User: I'm working with bacterial quercetin 2,3-dioxygenase as the target and a 75-residue minibinder as the starting design.
Target sequence: MVHYYPSEARGSAEHGWLHAKHSFSFADFYDPARMGFRSLRVINEDRIEAGKGFPTHPHKDMEIVTYVISGALEHKDSMGNGSIINPGDVQYMSAGSGVLHSEFNHSQSGLTHLLQIWILPDKANYQPRYNQKSFSEDDKKNKLKLVVSGNEKEKDVIHVRQDVFLFTSFLDAGEVLEYKTNPKRGLWLQMVRGHLNVNNQKMNAGDAIFTQGESALKIKSEKDAEFLLFDLG
Starting binder sequence: RRYFFYDEKDDSMKKVMSEYVDVFLKDNPEASDDFKKEVLEKKAKLKGDDLDDLEDLVDVLVKYNPIMKPMLTFV

Folding the sequences together gives this model.
Amino acid sequence: MVHYYPSEARGSAEHGWLHAKHSFSFADFYDPARMGFRSLRVINEDRIEAGKGFPTHPHKDMEIVTYVISGALEHKDSMGNGSIINPGDVQYMSAGSGVLHSEFNHSQSGLTHLLQIWILPDKANYQPRYNQKSFSEDDKKNKLKLVVSGNEKEKDVIHVRQDVFLFTSFLDAGEVLEYKTNPKRGLWLQMVRGHLNVNNQKMNAGDAIFTQGESALKIKSEKDAEFLLFDLG
Amino acid sequence: RRYFFYDEKDDSMKKVMSEYVDVFLKDNPEASDDFKKEVLEKKAKLKGDDLDDLEDLVDVLVKYNPIMKPMLTFV
């Protein structure tokens, strides 16, 4: 069964410098029907004002993935890493036994727009680790580009400590993609921009569609689109 | 409201939060004496197995630093 999750049904948070949408229960947003989807626990779509951000804060036992849509995010952590995450980058931090980090909009003049994604790890107390990779527009154009995988045999991806595949795509208007998976797995498609038709469901920016027991998605672009596709065990 | 997702018998969350308090105070030397007193009292109570002690610590952090609420609250 395919389930449509409209953008306007998401939790909304406004903190002056932070404009956030929560797909699942988070902070002051609580919906007992929306606690997560399999190992997927958080999809937060954040817009952060210039020079602002999240001061140092803790994480434990969470696989944290950041996908920057526009702007630039500056990261520092207790492992000694410091980095700038630009559009086309995927950032990964496995908190494991515990990390502290800060996240600021690196731009002094414009918004940074990103997705912050939390995935439950497949066990507790892993040694913390960090990785970051760049993926070009050409890598994503009119295809499903695998960027994160729990399968250590996958090349040129960020490896995560959970049975998950994450794809990203830029899909030009009129283009069609099909994706097949094991019916026992779950799929979550998250729109960033544009318009899609997925299994006859119209989808706009911020909308999601999710399913269990479906073996295939037919993804047609109605207007140049950017989206993420999670395939979850 | 829960502030963590995992086994409450696992002392590693208490260790993370204790380290966090130390880093926070180092990075915010201008913090009020009342905050420093309350947060250190709650940190000292983390030795037990009581999950309420972690929630009490987070409550103090948020009380004096409301900007931290979205980062410290989990469902």
How does the binder sit?

Expert: Every structure and outcome we discuss is a model's prediction, not a laboratory measurement. In the model, the binder's first and fourth helices and the loops beside them cover a largely greasy patch of the target. On the first helix, Tyr20 rests on the target's His57, Pro58 and Leu100, and its side chain hydrogen-bonds to the backbone of Thr56. Just before that helix, Asp10 forms a salt bridge with the target's Lys60 and a hydrogen bond to Asn125, despite having the like-charged Asp61 nearby. On the fourth helix, Met71 touches the target's Phe54, Pro55 and His57, Leu72 touches Pro58, Ile67 meets Trp17, and Lys69 forms a salt bridge with Asp28. At the binder's end, the backbone of Val75 hydrogen-bonds to the target's Arg41.

User: Could isoleucine in place of Val16, on the first helix, give the binder a tighter hold on the target?

Expert: Yes, a tighter hold is predicted, so Ile16 joins the parent sequence. Val16 makes only glancing contact with the target's Pro58, Lys60, Ser97 and Gly98. Ile16 settles against Gly98, Val99 and Leu100. The extra carbon probably helps it fill this greasy spot. The modelled pose also shifts, so some of the gain may come from elsewhere: Ile67 now reaches the target's His15, while Met17 loses Pro58.

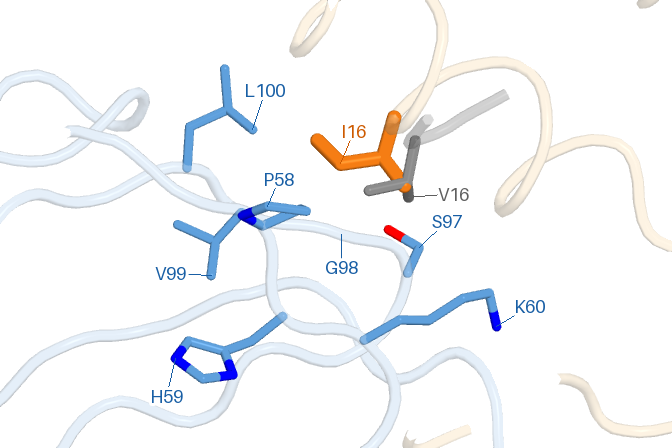
Isoleucine (orange) in place of Val16 (gray), with the target's Pro58, His59, Lys60, Ser97, Gly98, Val99 and Leu100 in blue. The close-ups each come from a single predicted structure, whose polar contacts are dashed; only those that persist from model to model count as bonds in the text.

User: Before I put tyrosine in place of Phe5 on the order sheet, tell me: does it hurt binding to the target?

Expert: Yes, binding is predicted to suffer, and Phe5 stays. Phe5, in the loop before the first helix, has no lasting contact with the target, and Tyr5 only grazes Asp61. Elsewhere the variant even gains contacts, including a salt bridge between Lys69 and the target's Asp28. The contacts don't account for this result.

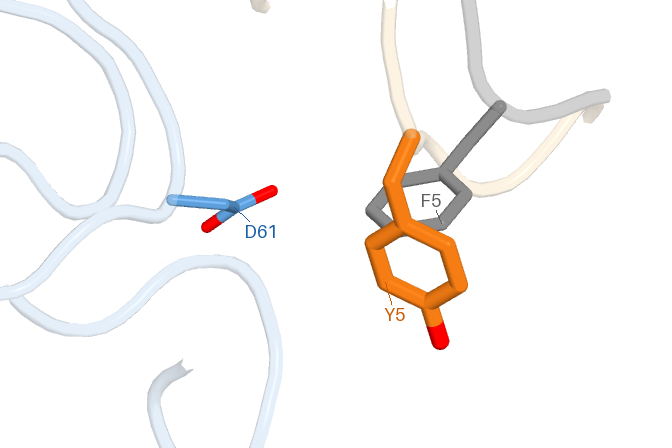
Tyrosine in place of Phe5, with the target's Asp61.

User: Is the variant with leucine in place of Glu19 and alanine in place of Leu72 an upgrade or a downgrade for binding?

Expert: A downgrade, by the model's reckoning, so neither mutation is kept. On the first helix, Leu19 presses more firmly on the target's Leu100 than Glu19 does. On the fourth, Ala72 loses the contact Leu72 makes with Pro58, perhaps because its side chain is too short. Met68 also loses His57. The two mutations arrive together, so the blame can't be assigned to either.

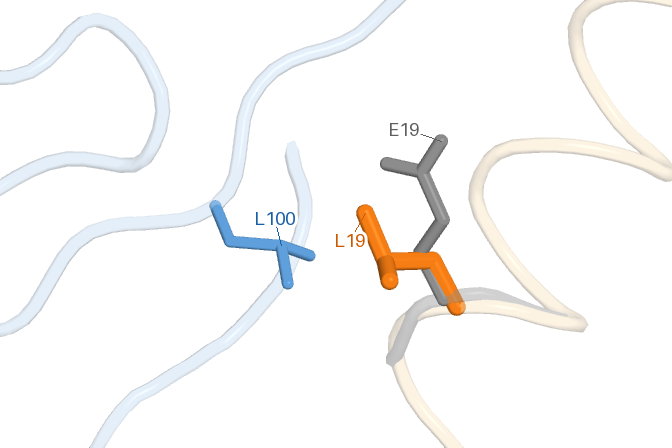
Leucine in place of Glu19, with the target's Leu100.

User: How would you rate histidine in place of Pro70 as a modification to the binder's binding?

Expert: Beneficial, most likely, and His70 enters the parent sequence. Pro70, on the fourth helix, touches the target's Phe26 and Ala27. His70 instead contacts Leu18, Phe26 and Phe54. An aromatic ring plausibly suits a site lined by two phenylalanines. Next door, Lys69 gains a salt bridge with the target's Asp28, which may contribute.

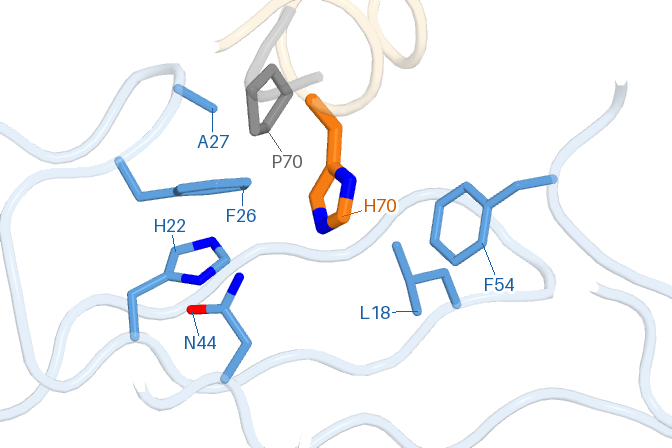
Histidine in place of Pro70, the old binder laid onto the new pose, with the target's Leu18, His22, Phe26, Ala27, Asn44 and Phe54.

User: Could phenylalanine in place of both Val23 and Met71 tighten the hold?

Expert: No, a much looser hold is predicted, and the parent sequence is unchanged. Both new rings keep their predecessors' contacts: Phe23 with the target's Thr56, and Phe71 with Phe54, Pro55 and His57. The visible losses are nearby. His70 leaves Phe54 and hydrogen-bonds to His15 instead, and Thr73 drops its hydrogen bond to the backbone of Ala27. The bulkier rings may disturb their neighbors, but this variant can't say which one matters.

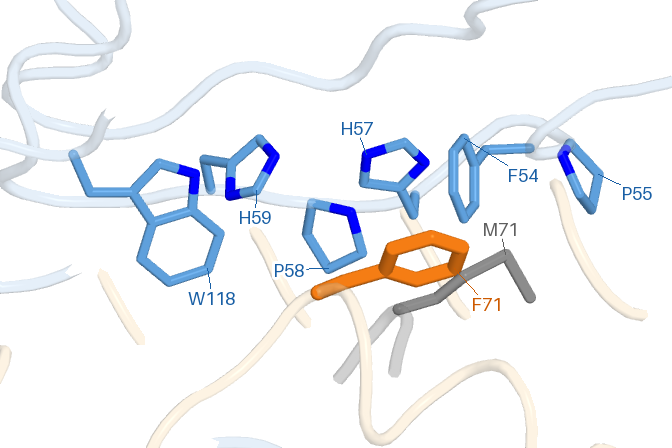
Phenylalanine in place of Met71, with the target's Phe54, Pro55, His57, Pro58, His59 and Trp118.

User: Next is asparagine in place of Ser12 with alanine in place of Ile67. Does that pair hurt binding?

Expert: Yes, the model expects binding to suffer, so both are dropped. On the first helix, Ser12 hydrogen-bonds to the target's Lys60 and Asn125. Asn12 keeps the bond to Asn125 but trades Lys60 for contact with Ser97. On the fourth helix, Ile67 touches His15, Trp17 and Phe54, while Ala67 retains only His15. Alanine's small side chain probably leaves greasy surface uncovered, although the pairing prevents a firm verdict on either mutation.

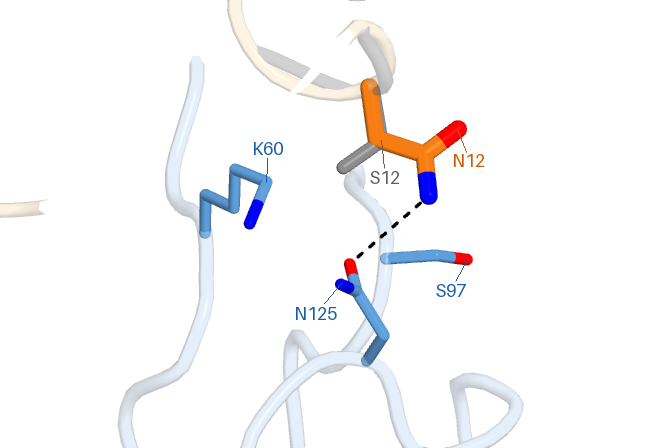
Asparagine in place of Ser12, with the target's Lys60, Ser97 and Asn125.

User: And aspartate in place of both Tyr20 and His70: upgrade or downgrade?

Expert: A downgrade, and a large one, according to the prediction; the parent sequence stands. Tyr20 rests on the target's His57 and Pro58, and His70 on Leu18, Phe26 and Phe54. With both replaced, the model can't place the binder reliably, so there are no new contacts to compare. The likely problem is putting small, charged side chains where aromatic rings met mostly greasy surface. The shares of the two mutations remain unknown.

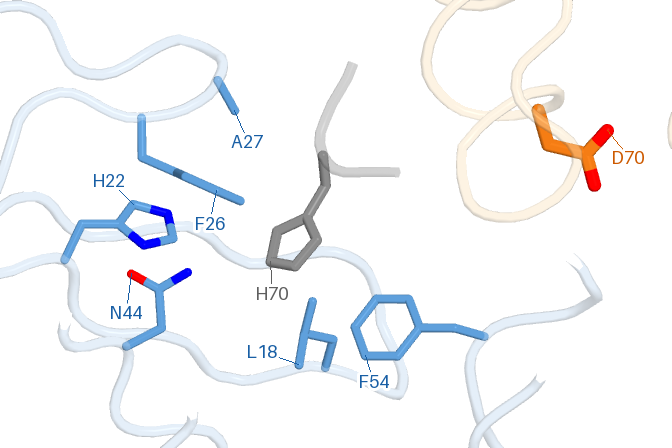
Aspartate in place of His70, laid onto the earlier design's pose, with the target's Leu18, His22, Phe26, Ala27, Asn44 and Phe54.

User: Rate phenylalanine in place of Tyr20 for me.

Expert: Neutral, most likely, so Tyr20 simply stays. Phe20 keeps the contacts with the target's His57 and Pro58 and adds Thr56. The only chemical change is the lost hydroxyl, which makes no hydrogen bond to the target in the current parent sequence. That suggests the aromatic ring does most of the work here.

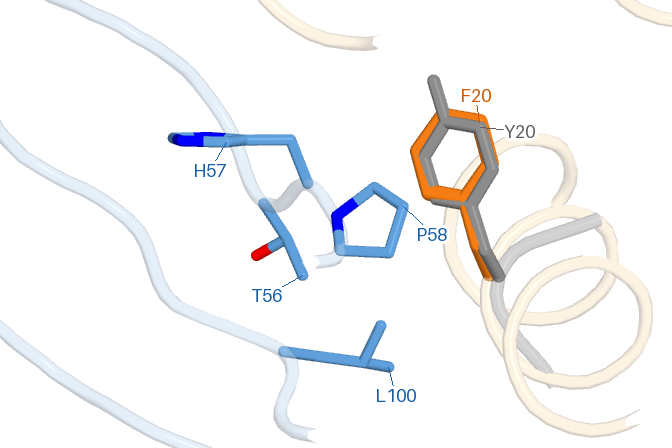
Phenylalanine in place of Tyr20, with the target's Thr56, His57, Pro58 and Leu100.

User: Could aspartate in place of Glu19, together with isoleucine in place of Tyr20, give a tighter hold?

Expert: No, the predicted hold is far looser, and neither mutation is kept. Asp19 loses even the faint contact Glu19 has with the target's Leu100. Ile20 still touches His57 and Pro58, and reaches Thr56 and Leu100 as well, so lost contact at position 20 isn't the explanation. What Ile20 lacks is an aromatic ring, which may matter. Ser12 also loses its hydrogen bonds to Lys60 and Asn125. The two mutations can't be separated.

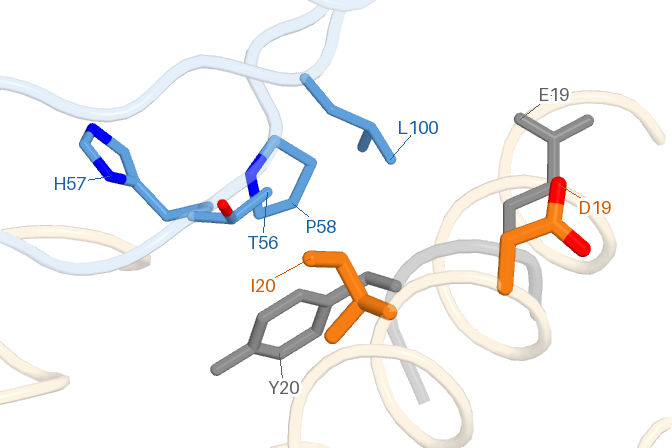
Isoleucine in place of Tyr20 and aspartate in place of Glu19, with the target's Thr56, His57, Pro58 and Leu100.

User: Before tyrosine in place of Met17 goes on the order sheet, does it hurt binding?

Expert: Yes, a weaker design is predicted, so Met17 remains. Met17, on the first helix, only brushes the target's Pro58, whereas Tyr17 sits squarely against it. But Phe74 loses its own contact with Pro58, and Thr73 loses its hydrogen bond to the backbone of Ala27. The large ring may be crowding a proline that other side chains already share.

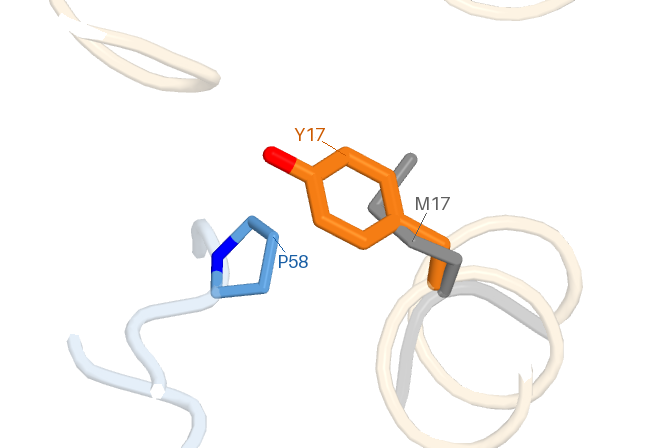
Tyrosine in place of Met17, with the target's Pro58.

User: Take leucine in place of Glu19 plus glutamine in place of Tyr20. Upgrade or downgrade?

Expert: A steep downgrade in the predictions, and the parent sequence holds. Leu19 grazes the target's Leu100 much as Glu19 does. Gln20 hydrogen-bonds to the backbone of Thr56 and still touches Pro58, but loses His57. Nearby, Ile16 gives up Val99 and Leu100. A polar, non-aromatic side chain is probably a poor stand-in for tyrosine here, though Leu19 could share the blame.

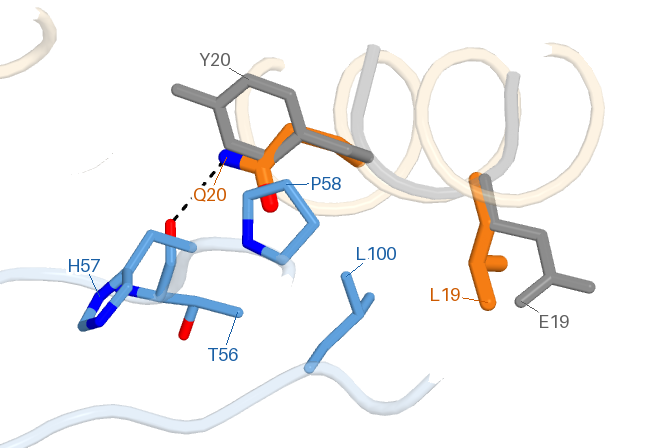
Glutamine in place of Tyr20 and leucine in place of Glu19, with the target's Thr56, His57, Pro58 and Leu100.

User: How do you rate phenylalanine in place of Leu72?

Expert: Harmful, most likely, and by a wide margin; Leu72 stays. Phe72 still rests on the target's Pro58, so the direct contact survives. Around it, Phe74 loses Pro58, and His70 swaps Phe54 for contact and a hydrogen bond with His15. This mutation is alone, so the predicted loss does belong to it, and the ring's extra bulk is a reasonable suspect.

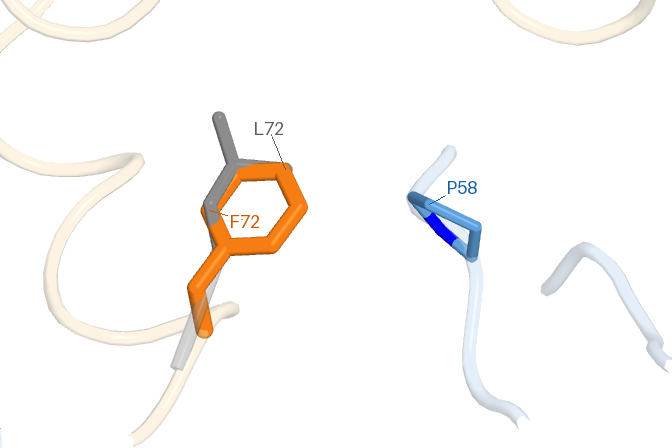
Phenylalanine in place of Leu72, with the target's Pro58.

User: Could asparagine in place of Ser12, now with leucine in place of Lys69, tighten the hold?

Expert: Yes, a tighter hold is predicted, and both mutations join the parent sequence. Asn12 again keeps the hydrogen bond to the target's Asn125 and swaps Lys60 for Ser97. On the fourth helix, Lys69 gives up its salt bridge with Asp28, yet Leu69 still touches both Ala27 and Asp28. A greasy side chain may suit Ala27 well enough to offset the lost charge pairing. Thr73 also gains Trp118. The credit belongs to the pair, since neither mutation is tested alone.

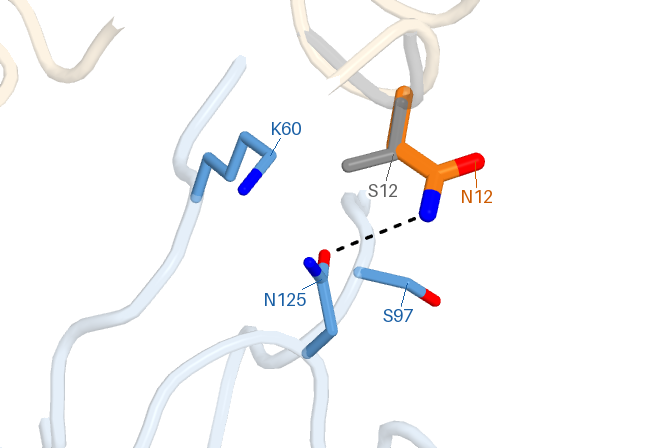
Asparagine in place of Ser12, with the target's Lys60, Ser97 and Asn125.

User: Does glutamate in place of Asp10 hurt binding?

Expert: Yes, binding is expected to weaken, so Asp10 is retained. Asp10 has its salt bridge with the target's Lys60 and its hydrogen bond to Asn125; Glu10 has no steady contact at all. The charge is the same, so the longer side chain is the likely culprit. Ile67 also loses Phe54.

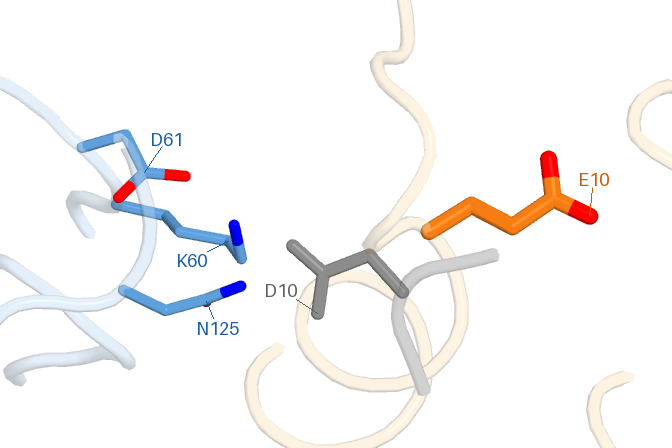
Glutamate in place of Asp10, with the target's Lys60, Asp61 and Asn125.

User: Is tyrosine in place of Leu72 an upgrade or a downgrade?

Expert: A downgrade, the model suggests, and Leu72 stays again. Tyr72 keeps touching the target's Pro58, but the pose shifts. Ile67 and His70 both lose Phe54, and Met71 loses Pro55. As with Phe72, a large ring seems to fit this position poorly, even though its own contact persists.

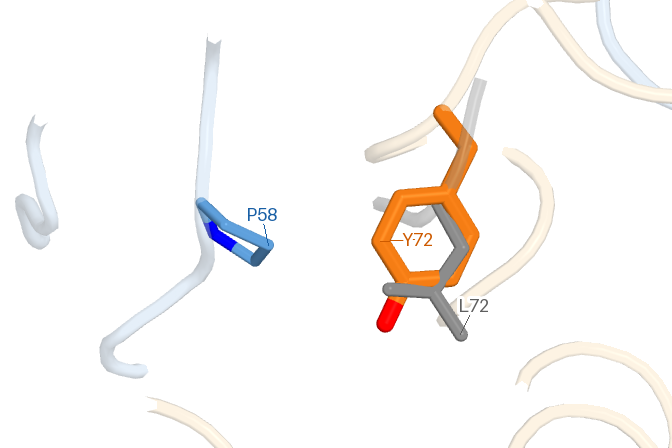
Tyrosine in place of Leu72, with the target's Pro58.

User: Rate tryptophan in place of Asp10.

Expert: Harmful, most likely, so Asp10 keeps its place. Trp10 has no lasting contact with the target, and the salt bridge with Lys60 and hydrogen bond to Asn125 disappear. Tryptophan carries no negative charge to pair with Lys60, which probably explains much of the loss. New contacts from Asn12 to Lys60 and from His70 to Leu18 don't make up for it.

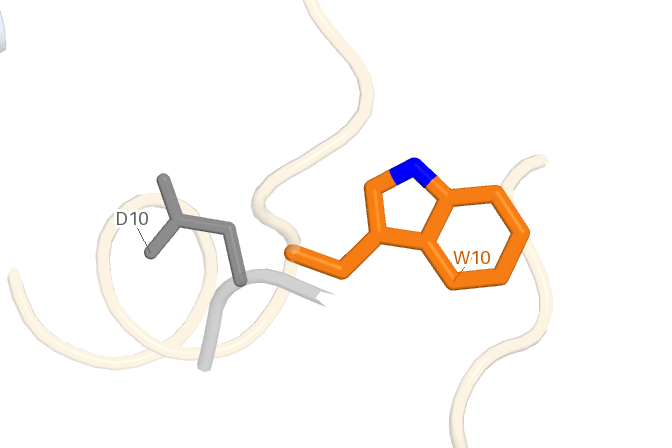
Tryptophan in place of Asp10, the old binder laid onto the new pose, with no target residue close enough to be drawn.

User: So which design comes out best overall?

Expert: The parent sequence as it now stands, carrying Asn12, Ile16, Leu69 and His70. It is predicted to be far better than the starting design, with a confidently modelled interface.
Final binder sequence: RRYFFYDEKDDNMKKIMSEYVDVFLKDNPEASDDFKKEVLEKKAKLKGDDLDDLEDLVDVLVKYNPIMLHMLTFV

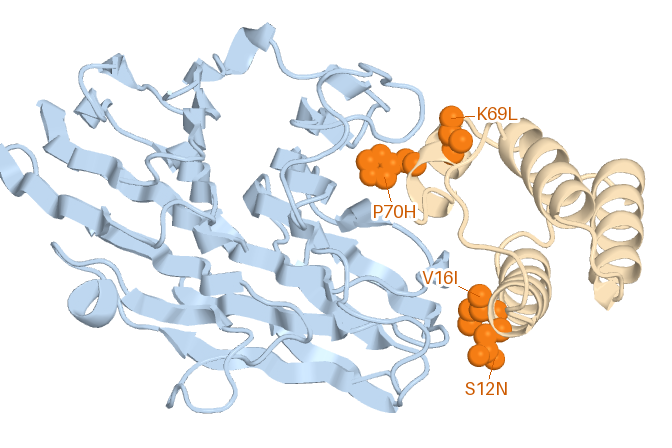
The whole final complex, target in pale blue and binder in pale orange, with the side chains that differ from the start as orange spheres.

User: What does this target want from a binder?

Expert: The predictions favor an aromatic ring at position 20, against the target's His57 and Pro58. Tyrosine and phenylalanine are about equal there, while aspartate, isoleucine and glutamine all appear in much weaker variants, each alongside a second mutation. Position 10 favors aspartate specifically, facing Lys60 and Asn125; neither the same charge on a longer side chain nor a large neutral ring replaces it.

Position 16 favors isoleucine over valine near Gly98, Val99 and Leu100, and position 70 favors histidine over proline beside Phe26 and Phe54. Leucine suits position 72 on Pro58: both larger rings are predicted to hurt on their own, and alanine does poorly in a pair. Methionine is preferred to tyrosine at position 17. Asn12 and Leu69 are favored together, with their separate shares unknown. Keeping Ile67 and Met71 looks prudent, though their replacements are tested only in pairs.

Avoid charge on the greasy patch, and avoid extra bulk around Pro58. A new side chain can keep its own contact and still unsettle its neighbors, so judge the whole interface, not just the mutated residue.